# Designing a nanobody against CmtR

One face of CmtR, a helix-turn-helix transcriptional regulator from Actinomycetes, mixes acidic side chains with small hydrophobic patches. A binder has to cover the greasy parts without stripping water from carboxylates that it cannot partner.

Target sequence: MVKCETREDALARLGKALADPTRCRILVGLVDGISYPAQLAEHLGLTRSNVSNHLSCLRGCGLVVATYEGRQVHYALADEHLARALSELVKVVLAVDTTQPCLNEVGAST

Starting nanobody: QVQLQESGGGLVQPGGSLRLSCAASGSIGSIDSAGWYRQAPGKQREPVAISGLLGTIYYAEPVKGRFTISRDNAQNKVYLQMNSLKPEDTAVYYCWLRVDLRTRGSWGQGTQVTVSS

The predicted pose of the binder on its target:
């Protein structure tokens, strides 16, 4: 069953997916055209199962699509706007002060 | 519409070198990602080298240190320098490039590389 979602909810879902550094490395690989789990794992120095688990998560979140090509599975970003947005996001330069807290944890008060 | 023409394949002895070239023509804007795939007899086509939109250079493990991908974006050409060739490199080599993030890209017709004594 597909859940009706506001644009703000969809954006938050994307943010949760991007909060994992390994998923970010996989997504960048997909933007670059490295579209198969074996080649992603080889390139990133990850296990095949680790990459496949992250790709399954990304697929469940609607961020990637899988196409079966015999024994191989091709992965692509699900939407052209997502692919374009990711290609621009990696160019963003942030002046981060790592000595300061960033983002409060939900419910993390004393 | 993008058309790809590979050249530079052929027969070479083990330890030899070949340089593959791919010329792109047709409705080309800018190339975002380019690469080379290969298909050996009885096997699926696999990526060999990719020069990605975001600056990633990927090489398949069997070819690392022996193959070098390069691009000439001004002339819409992609190259694969293949050194220290081995019999297991025998395959049809396909040029691949993507000019639009909306597509899965285009392949050429392929060029045969045969490494044997």
């Amino acid at each position: 069953m597909v859940k009706c979602e506001t644009r703000e909810d969809a954006l938050a879902r994307l943010g949760k997916a991007l909060a994992d550094p390994t998923r970010c490395r996989i997504l960048v690989g997909l933007v670059d055209g490295i579209s198969y789990p074996a080649q992603l794992a080889e390139h990133l120095g990850l296990t095949r199962s680790n990459v496949s688990n992250h790709l399954s998560c990304l697929r469940g979140c609607g961020l990637v699509v899988a196409t079966y090509e015999g024994r191989q599975v091709h992965y692509a970003l699900a939407d052209e706007h997502l692919a374009r947005a990711l290609s621009e996001l990696v160019k963003v330069v942030l002046a981060v002060d790592t000595t300061q807290p960033c983002l409060n944890e939900v419910g993390a008060s004393t | 519409q993008v058309q790809l023409q590979e050249s530079g394949g052929g027969l070479v002895q083990p330890g030899g070198s070949l340089r593959l070239s791919c010329a792109a023509s047709g409705s080309i804007g800018s190339i975002d990602s380019a690469g080379w795939y290969r298909q050996a007899p009885g096997k699926q086509r696999e990526p060999v080298a990719i020069s990605g939109l975001l600056g990633t250079i990927y090489y398949a493990e069997p070819v690392k240190g022996r193959f070098t991908i390069s691009r000439d974006n001004a002339q819409n050409k992609v190259y694969l320098q293949m050194n220290s060739l081995k019999p297991e490199d025998t395959a049809v080599y396909y040029c691949w490039l993507r000019v639009d993030l909306r597509t899965r890209g285009s392949w050429g017709q392929g060029t045969q590389v045969t490494v044997s004594s």

All structures and outcomes here are computational predictions of binding, not measurements. Numbering runs sequentially along each chain, without an antibody scheme. Each trial edits the running best, initially the starting nanobody, and edited residues are always the binder's.

Trial 1. I50S+G52P alters CDR2, where I50 rests against target I34 and G52 grazes target D32. The pair underperforms badly in silico, and no reliable pose emerges. Lost hydrophobic contact or proline's rigid backbone could be responsible.

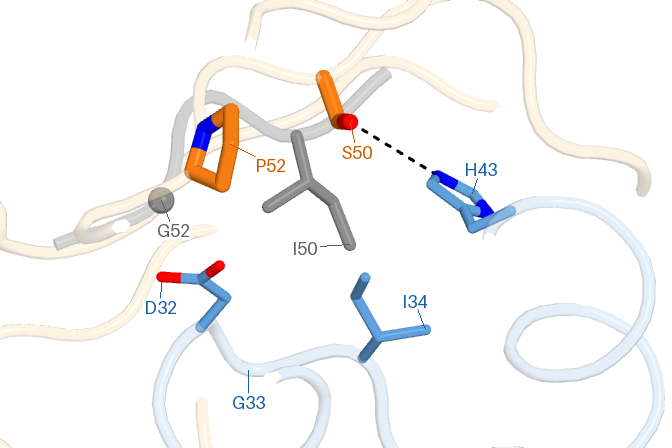
I50S+G52P near target D32, I34 and H43, with old side chains gray, new ones orange and target residues blue. The close-ups each come from a single predicted structure, whose polar contacts are dashed; the text counts only contacts that most of the models share.

Trial 2. G52T changes only the glycine beside target D32. It is far inferior by the score, with no dependable placement on the target. There may be too little room for a side chain, or the loop may need glycine's backbone freedom.

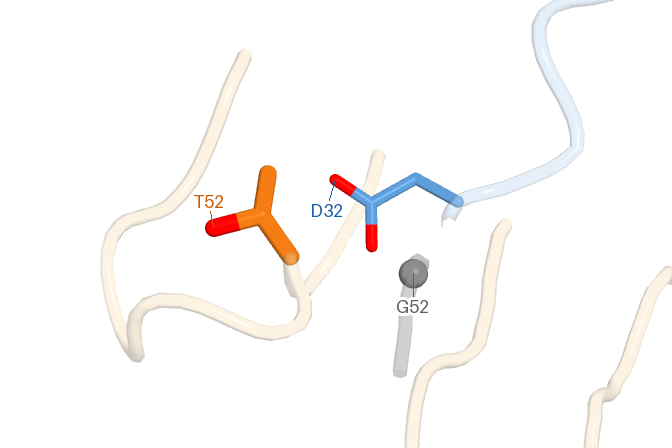
G52T beside target D32.

Trial 3. R104E reverses the charge of a CDR3 arginine that forms a salt bridge with target E69 and touches H74. Predicted binding is about the same, and the edit is not kept. E104 has no lasting contact, while binder R98 gains a hydrogen bond to the target L30 backbone, perhaps offsetting the loss.

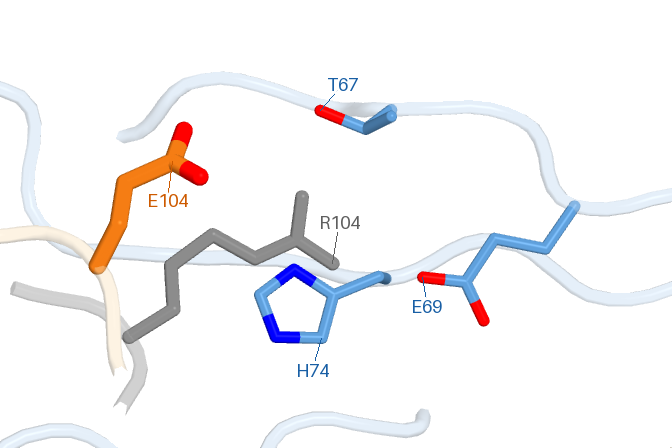
R104E with target T67, E69 and H74.

Trial 4. L53Y+R98I replaces a CDR2 leucine whose backbone bonds to target D32 and a CDR3 arginine that bonds to the target V31 backbone. The variant roughly ties in silico and is set aside. Y53 retains the backbone bond and reaches target S87, while I98 only brushes target V31 and G33. Gains and losses may cancel.

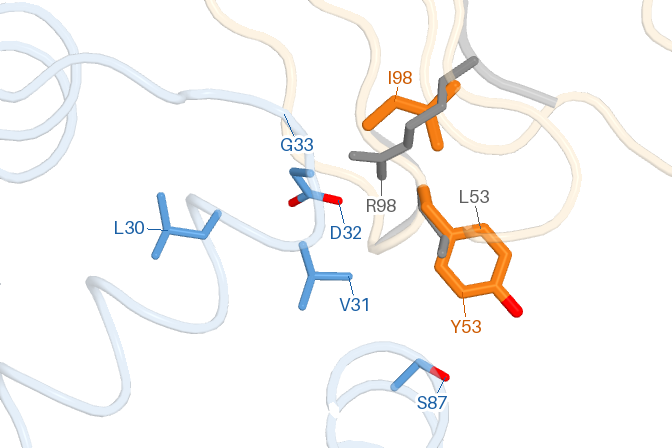
L53Y+R98I near target V31, D32 and S87.

Trial 5. I50F puts an aromatic ring where isoleucine meets target I34. It is predicted to stabilize the complex and becomes the running best. F50 spans target G33, I34 and H43, and binder L53 gains a main-chain hydrogen bond with the target D32 backbone. The broader ring probably fills this patch more completely.

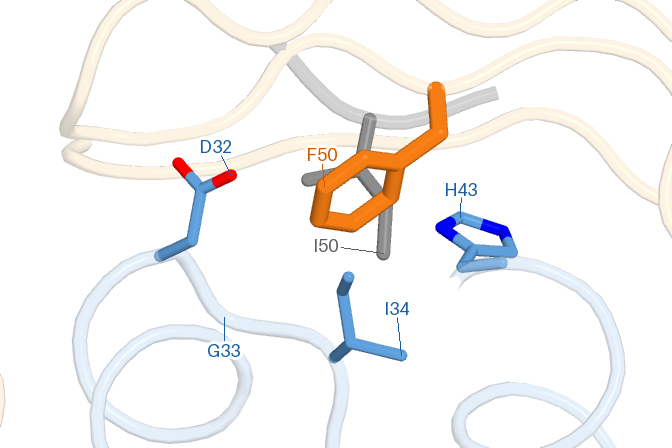
I50F with target G33, I34 and H43.

Trial 6. G52I+R98K edits the glycine next to target D32 and the arginine now bonded to the backbones of target L30 and V31. The pair is expected to reduce affinity sharply, and its pose is uncertain. Crowding at position 52 would fit trial 2, although lysine may contribute.

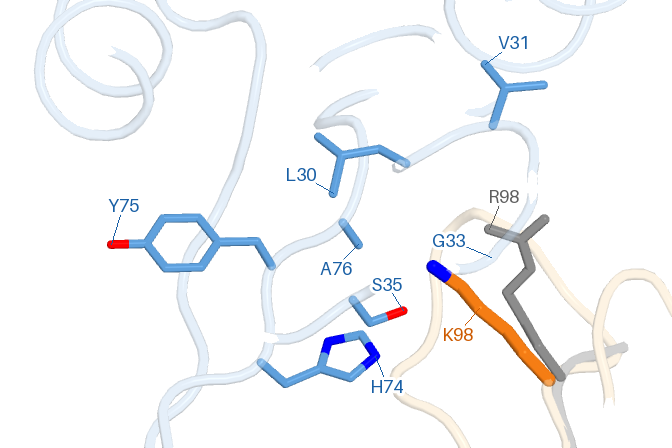
R98K near target L30, V31 and G33.

Trial 7. S33R+G52V+L53V+R98H spans all three CDRs. S33 and G52 skim target D32, L53 bonds to it through the backbone, and R98 holds target L30 and V31. The variant is far inferior by the score. Without a trustworthy pose, the lost glycine is only a likely suspect.

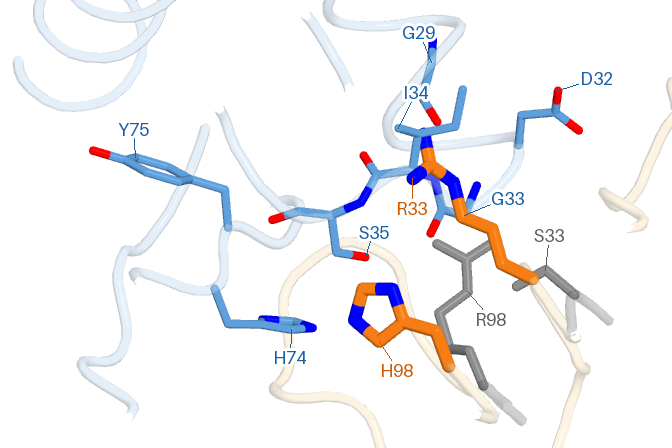
S33R+R98H near target D32, G33 and H74.

Trial 8. D32S+L53F+R102S+T103S changes the binder's own D32, a CDR1 residue with no stable contact, along with L53 against target D32, R102 against target E80 and T103 near target H74. It strongly outperforms in silico, and all four edits carry forward. F53 keeps the backbone bonds and adds contact with target V31. S102 nestles against target L77 and D79 and hydrogen bonds with both the backbone and side chain of E80, while binder S32 and S103 touch little or nothing. A small hydroxyl side chain plausibly lets CDR3 settle closer, but no edit is isolated.

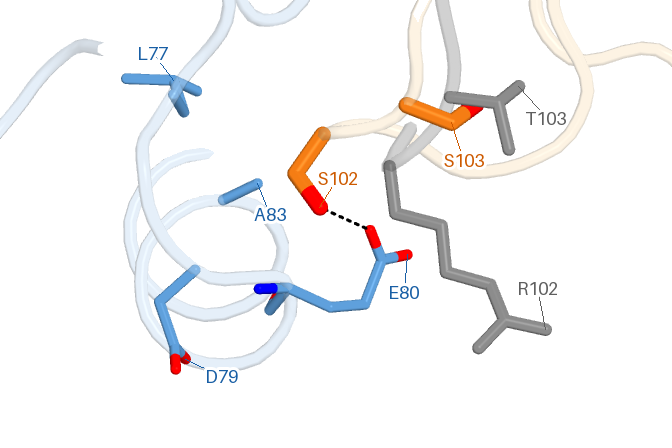
R102S+T103S with target L77, D79 and E80.

Trial 9. G52N offers a polar amide where glycine lightly meets target D32. It is predicted to destabilize the complex severely, leaving no credible pose. Hydrogen-bonding ability apparently cannot replace glycine's small size or flexibility.

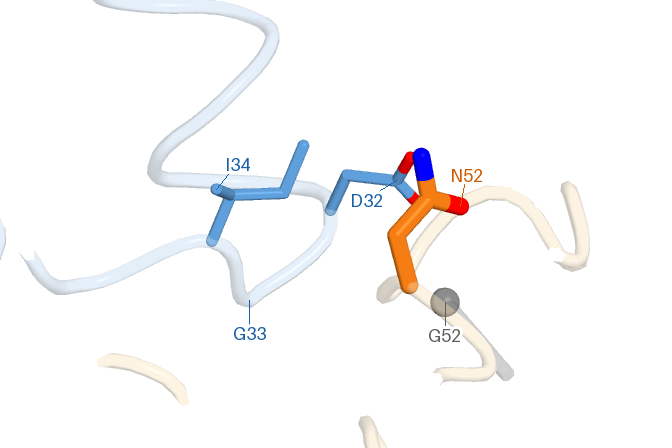
G52N near target D32, G33 and I34.

Trial 10. R104E returns, with the arginine now lying across target T67, E69 and H74 and still salt-bridged to E69. This time it underperforms in silico. E104 again holds no contact and is probably repelled by target E69. The arginine's wider footprint in this background may explain why it now matters.

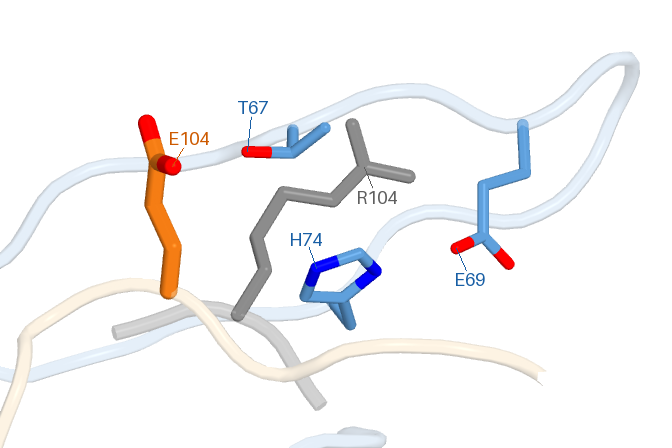
R104E beside target T67, E69 and H74.

Trial 11. F50Y+L54Y+Y58L+S102Y replaces four contact residues. F50 covers target G33 and I34, L54 meets target V31, D32 and V90, Y58 bonds to target E42, and S102 bonds to target E80. Expected affinity falls steeply. Y50 gains bonds to the target backbone and Y54 reaches target V28, but L58 and Y102 lose the bonds to the two glutamates. Those losses may outweigh the additions.

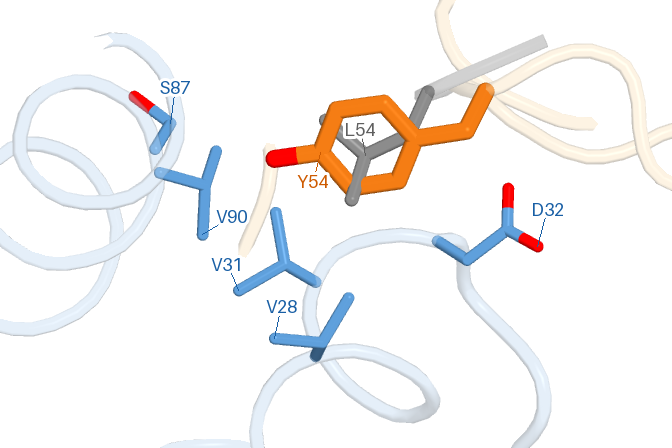
L54Y among target V28, V31, D32 and V90.

Trial 12. D100K+L101G+S102K+S103L rewrites CDR3, where the first three residues contact target E80, L101 also covers target A83 and R84, and S103 skims target H74 and A76. The result is inferior by the score. Neither lysine finds a lasting partner and G101 hardly reaches the surface, although L103 meets target D79 and E80. Positive charge seems a poor substitute for close fit and hydrogen bonds.

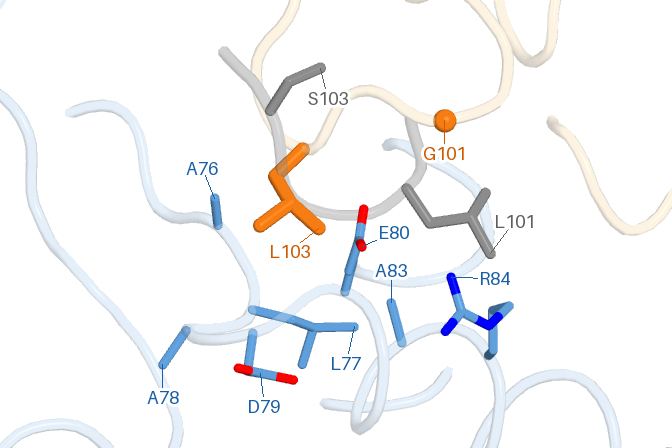
L101G+S103L near target D79, E80, A83 and R84.

Trial 13. S33E+Y58S+D100K+S102H alters S33 near target D32, Y58 against target E42 and H43, and two residues contacting target E80. It underperforms heavily in silico and cannot be placed reliably. Added acid near target D32 or lost hydrogen bonds might explain this, but the causes cannot be separated.

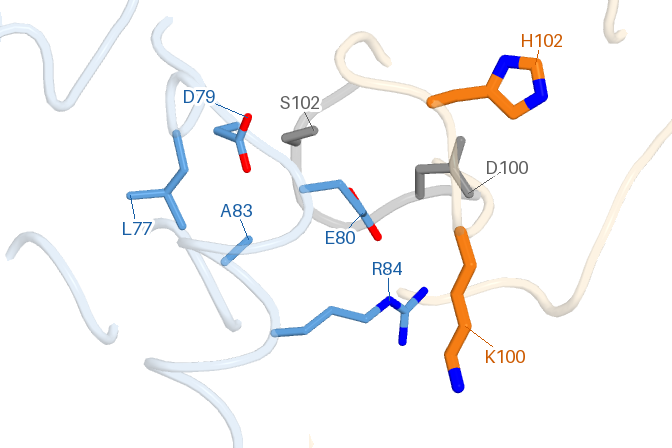
D100K+S102H near target D79, E80 and R84.

Trial 14. L54K puts a charge where leucine touches target V31, D32 and V90. This single edit is expected to reduce affinity greatly. K54 keeps the backbone bond to target D32 and touches V28, but loses V31 and V90. The patch appears to need hydrophobic cover despite the neighboring acid.

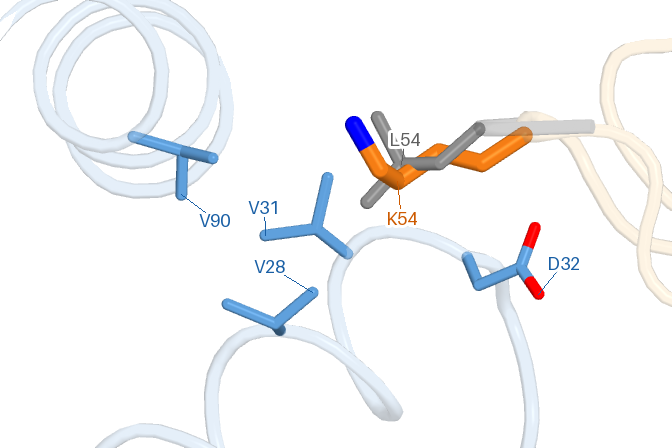
L54K with target V28, V31, D32 and V90.

Trial 15. G52N+L54H+R98F+R104Y changes the glycine by target D32, the leucine on target V31 and V90, and the arginines bonded to the target backbone and E69. The set is far inferior by the score, with no interpretable pose. G52N alone does similar damage, so little can be inferred about the others.

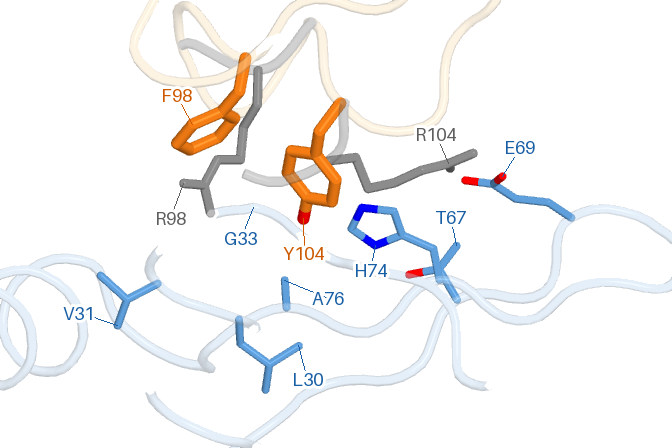
R98F+R104Y near target L30, V31, E69 and H74.

Trial 16. I57L+D100R edits a CDR2 residue with no persistent contact and a CDR3 aspartate lying against the like-charged target E80. The pair is predicted to stabilize the complex and becomes the running best. L57 stays disengaged, R100 rests on target E80, and binder W96 and W107 gain hydrogen bonds to target Y36. Relief of repulsion is plausible, though no salt bridge appears and neither edit is tested alone.

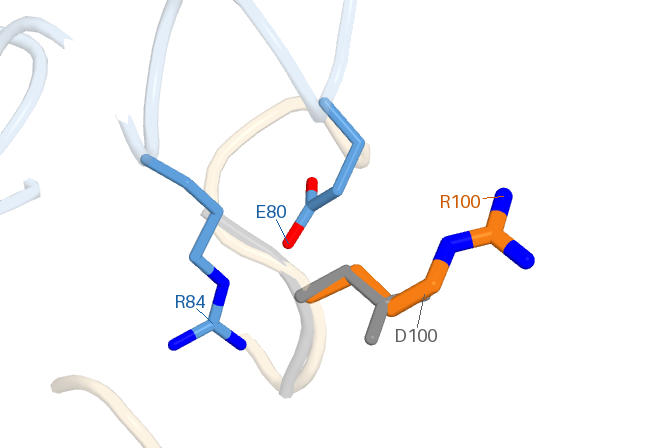
D100R with target E80 and R84.

Trial 17. T56F+R98K+R100H+S103L replaces T56, bonded to target D32, and R98, bonded to target L30 and V31, plus R100 on target E80 and S103 near target H74. The variant underperforms markedly in silico and has no settled pose. Trading a hydroxyl for a bulky ring beside target D32 may hurt, as may losing arginine's multiple hydrogen-bond donors.

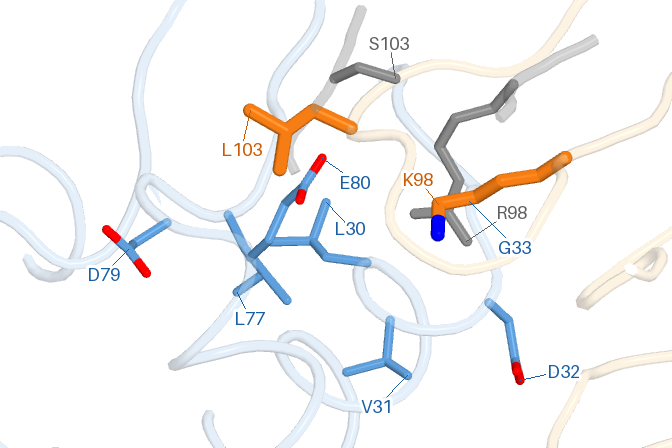
R98K+S103L near target L30, V31, D79 and E80.

Trial 18. G52E introduces a carboxylate at the glycine bordering target D32. It is predicted to destabilize the complex greatly, and no convincing pose results. Repulsion could contribute, but neutral replacements also fare badly, pointing to space or backbone shape.

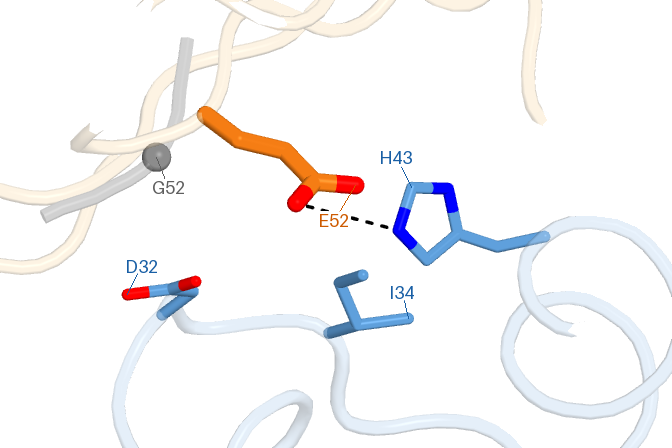
G52E near target D32, I34 and H43.

The overall best is the design from trial 16, which carries D32S+I50F+L53F+I57L+D100R+R102S+T103S. It is far superior to the start by the score, and its interface is modelled with confidence.

Final sequence: QVQLQESGGGLVQPGGSLRLSCAASGSIGSISSAGWYRQAPGKQREPVAFSGFLGTLYYAEPVKGRFTISRDNAQNKVYLQMNSLKPEDTAVYYCWLRVRLSSRGSWGQGTQVTVSS

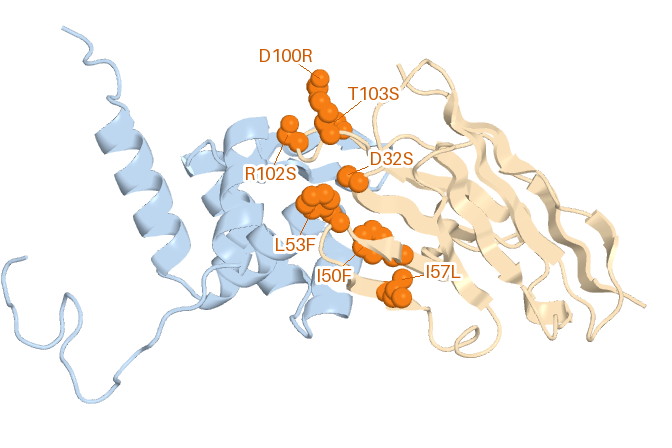
The final complex, with the target pale blue, the binder pale orange and side chains that differ from the start as orange spheres.

Against this target, the predictions favor a CDR2 fitted closely around target V31 to I34. That means phenylalanine at binder position 50, glycine at 52, and leucine at 54 over target V31 and V90. The backbone at binder positions 53 and 54 and the T56 hydroxyl partner target D32, while binder Y58 bonds to target E42.

In CDR3, they favor hydrogen bonds around target E80, seen with leucine at binder position 101 and serine at 102, and arginine over aspartate at 100. These preferences, like phenylalanine at 53, come from combined edits. Binder R104 is worth keeping opposite target E69 in this setting. The predictions disfavor every replacement tried for binder G52, lysine on the valine patch, and sets of edits that trade fitted hydrogen bonds for bulk or charge.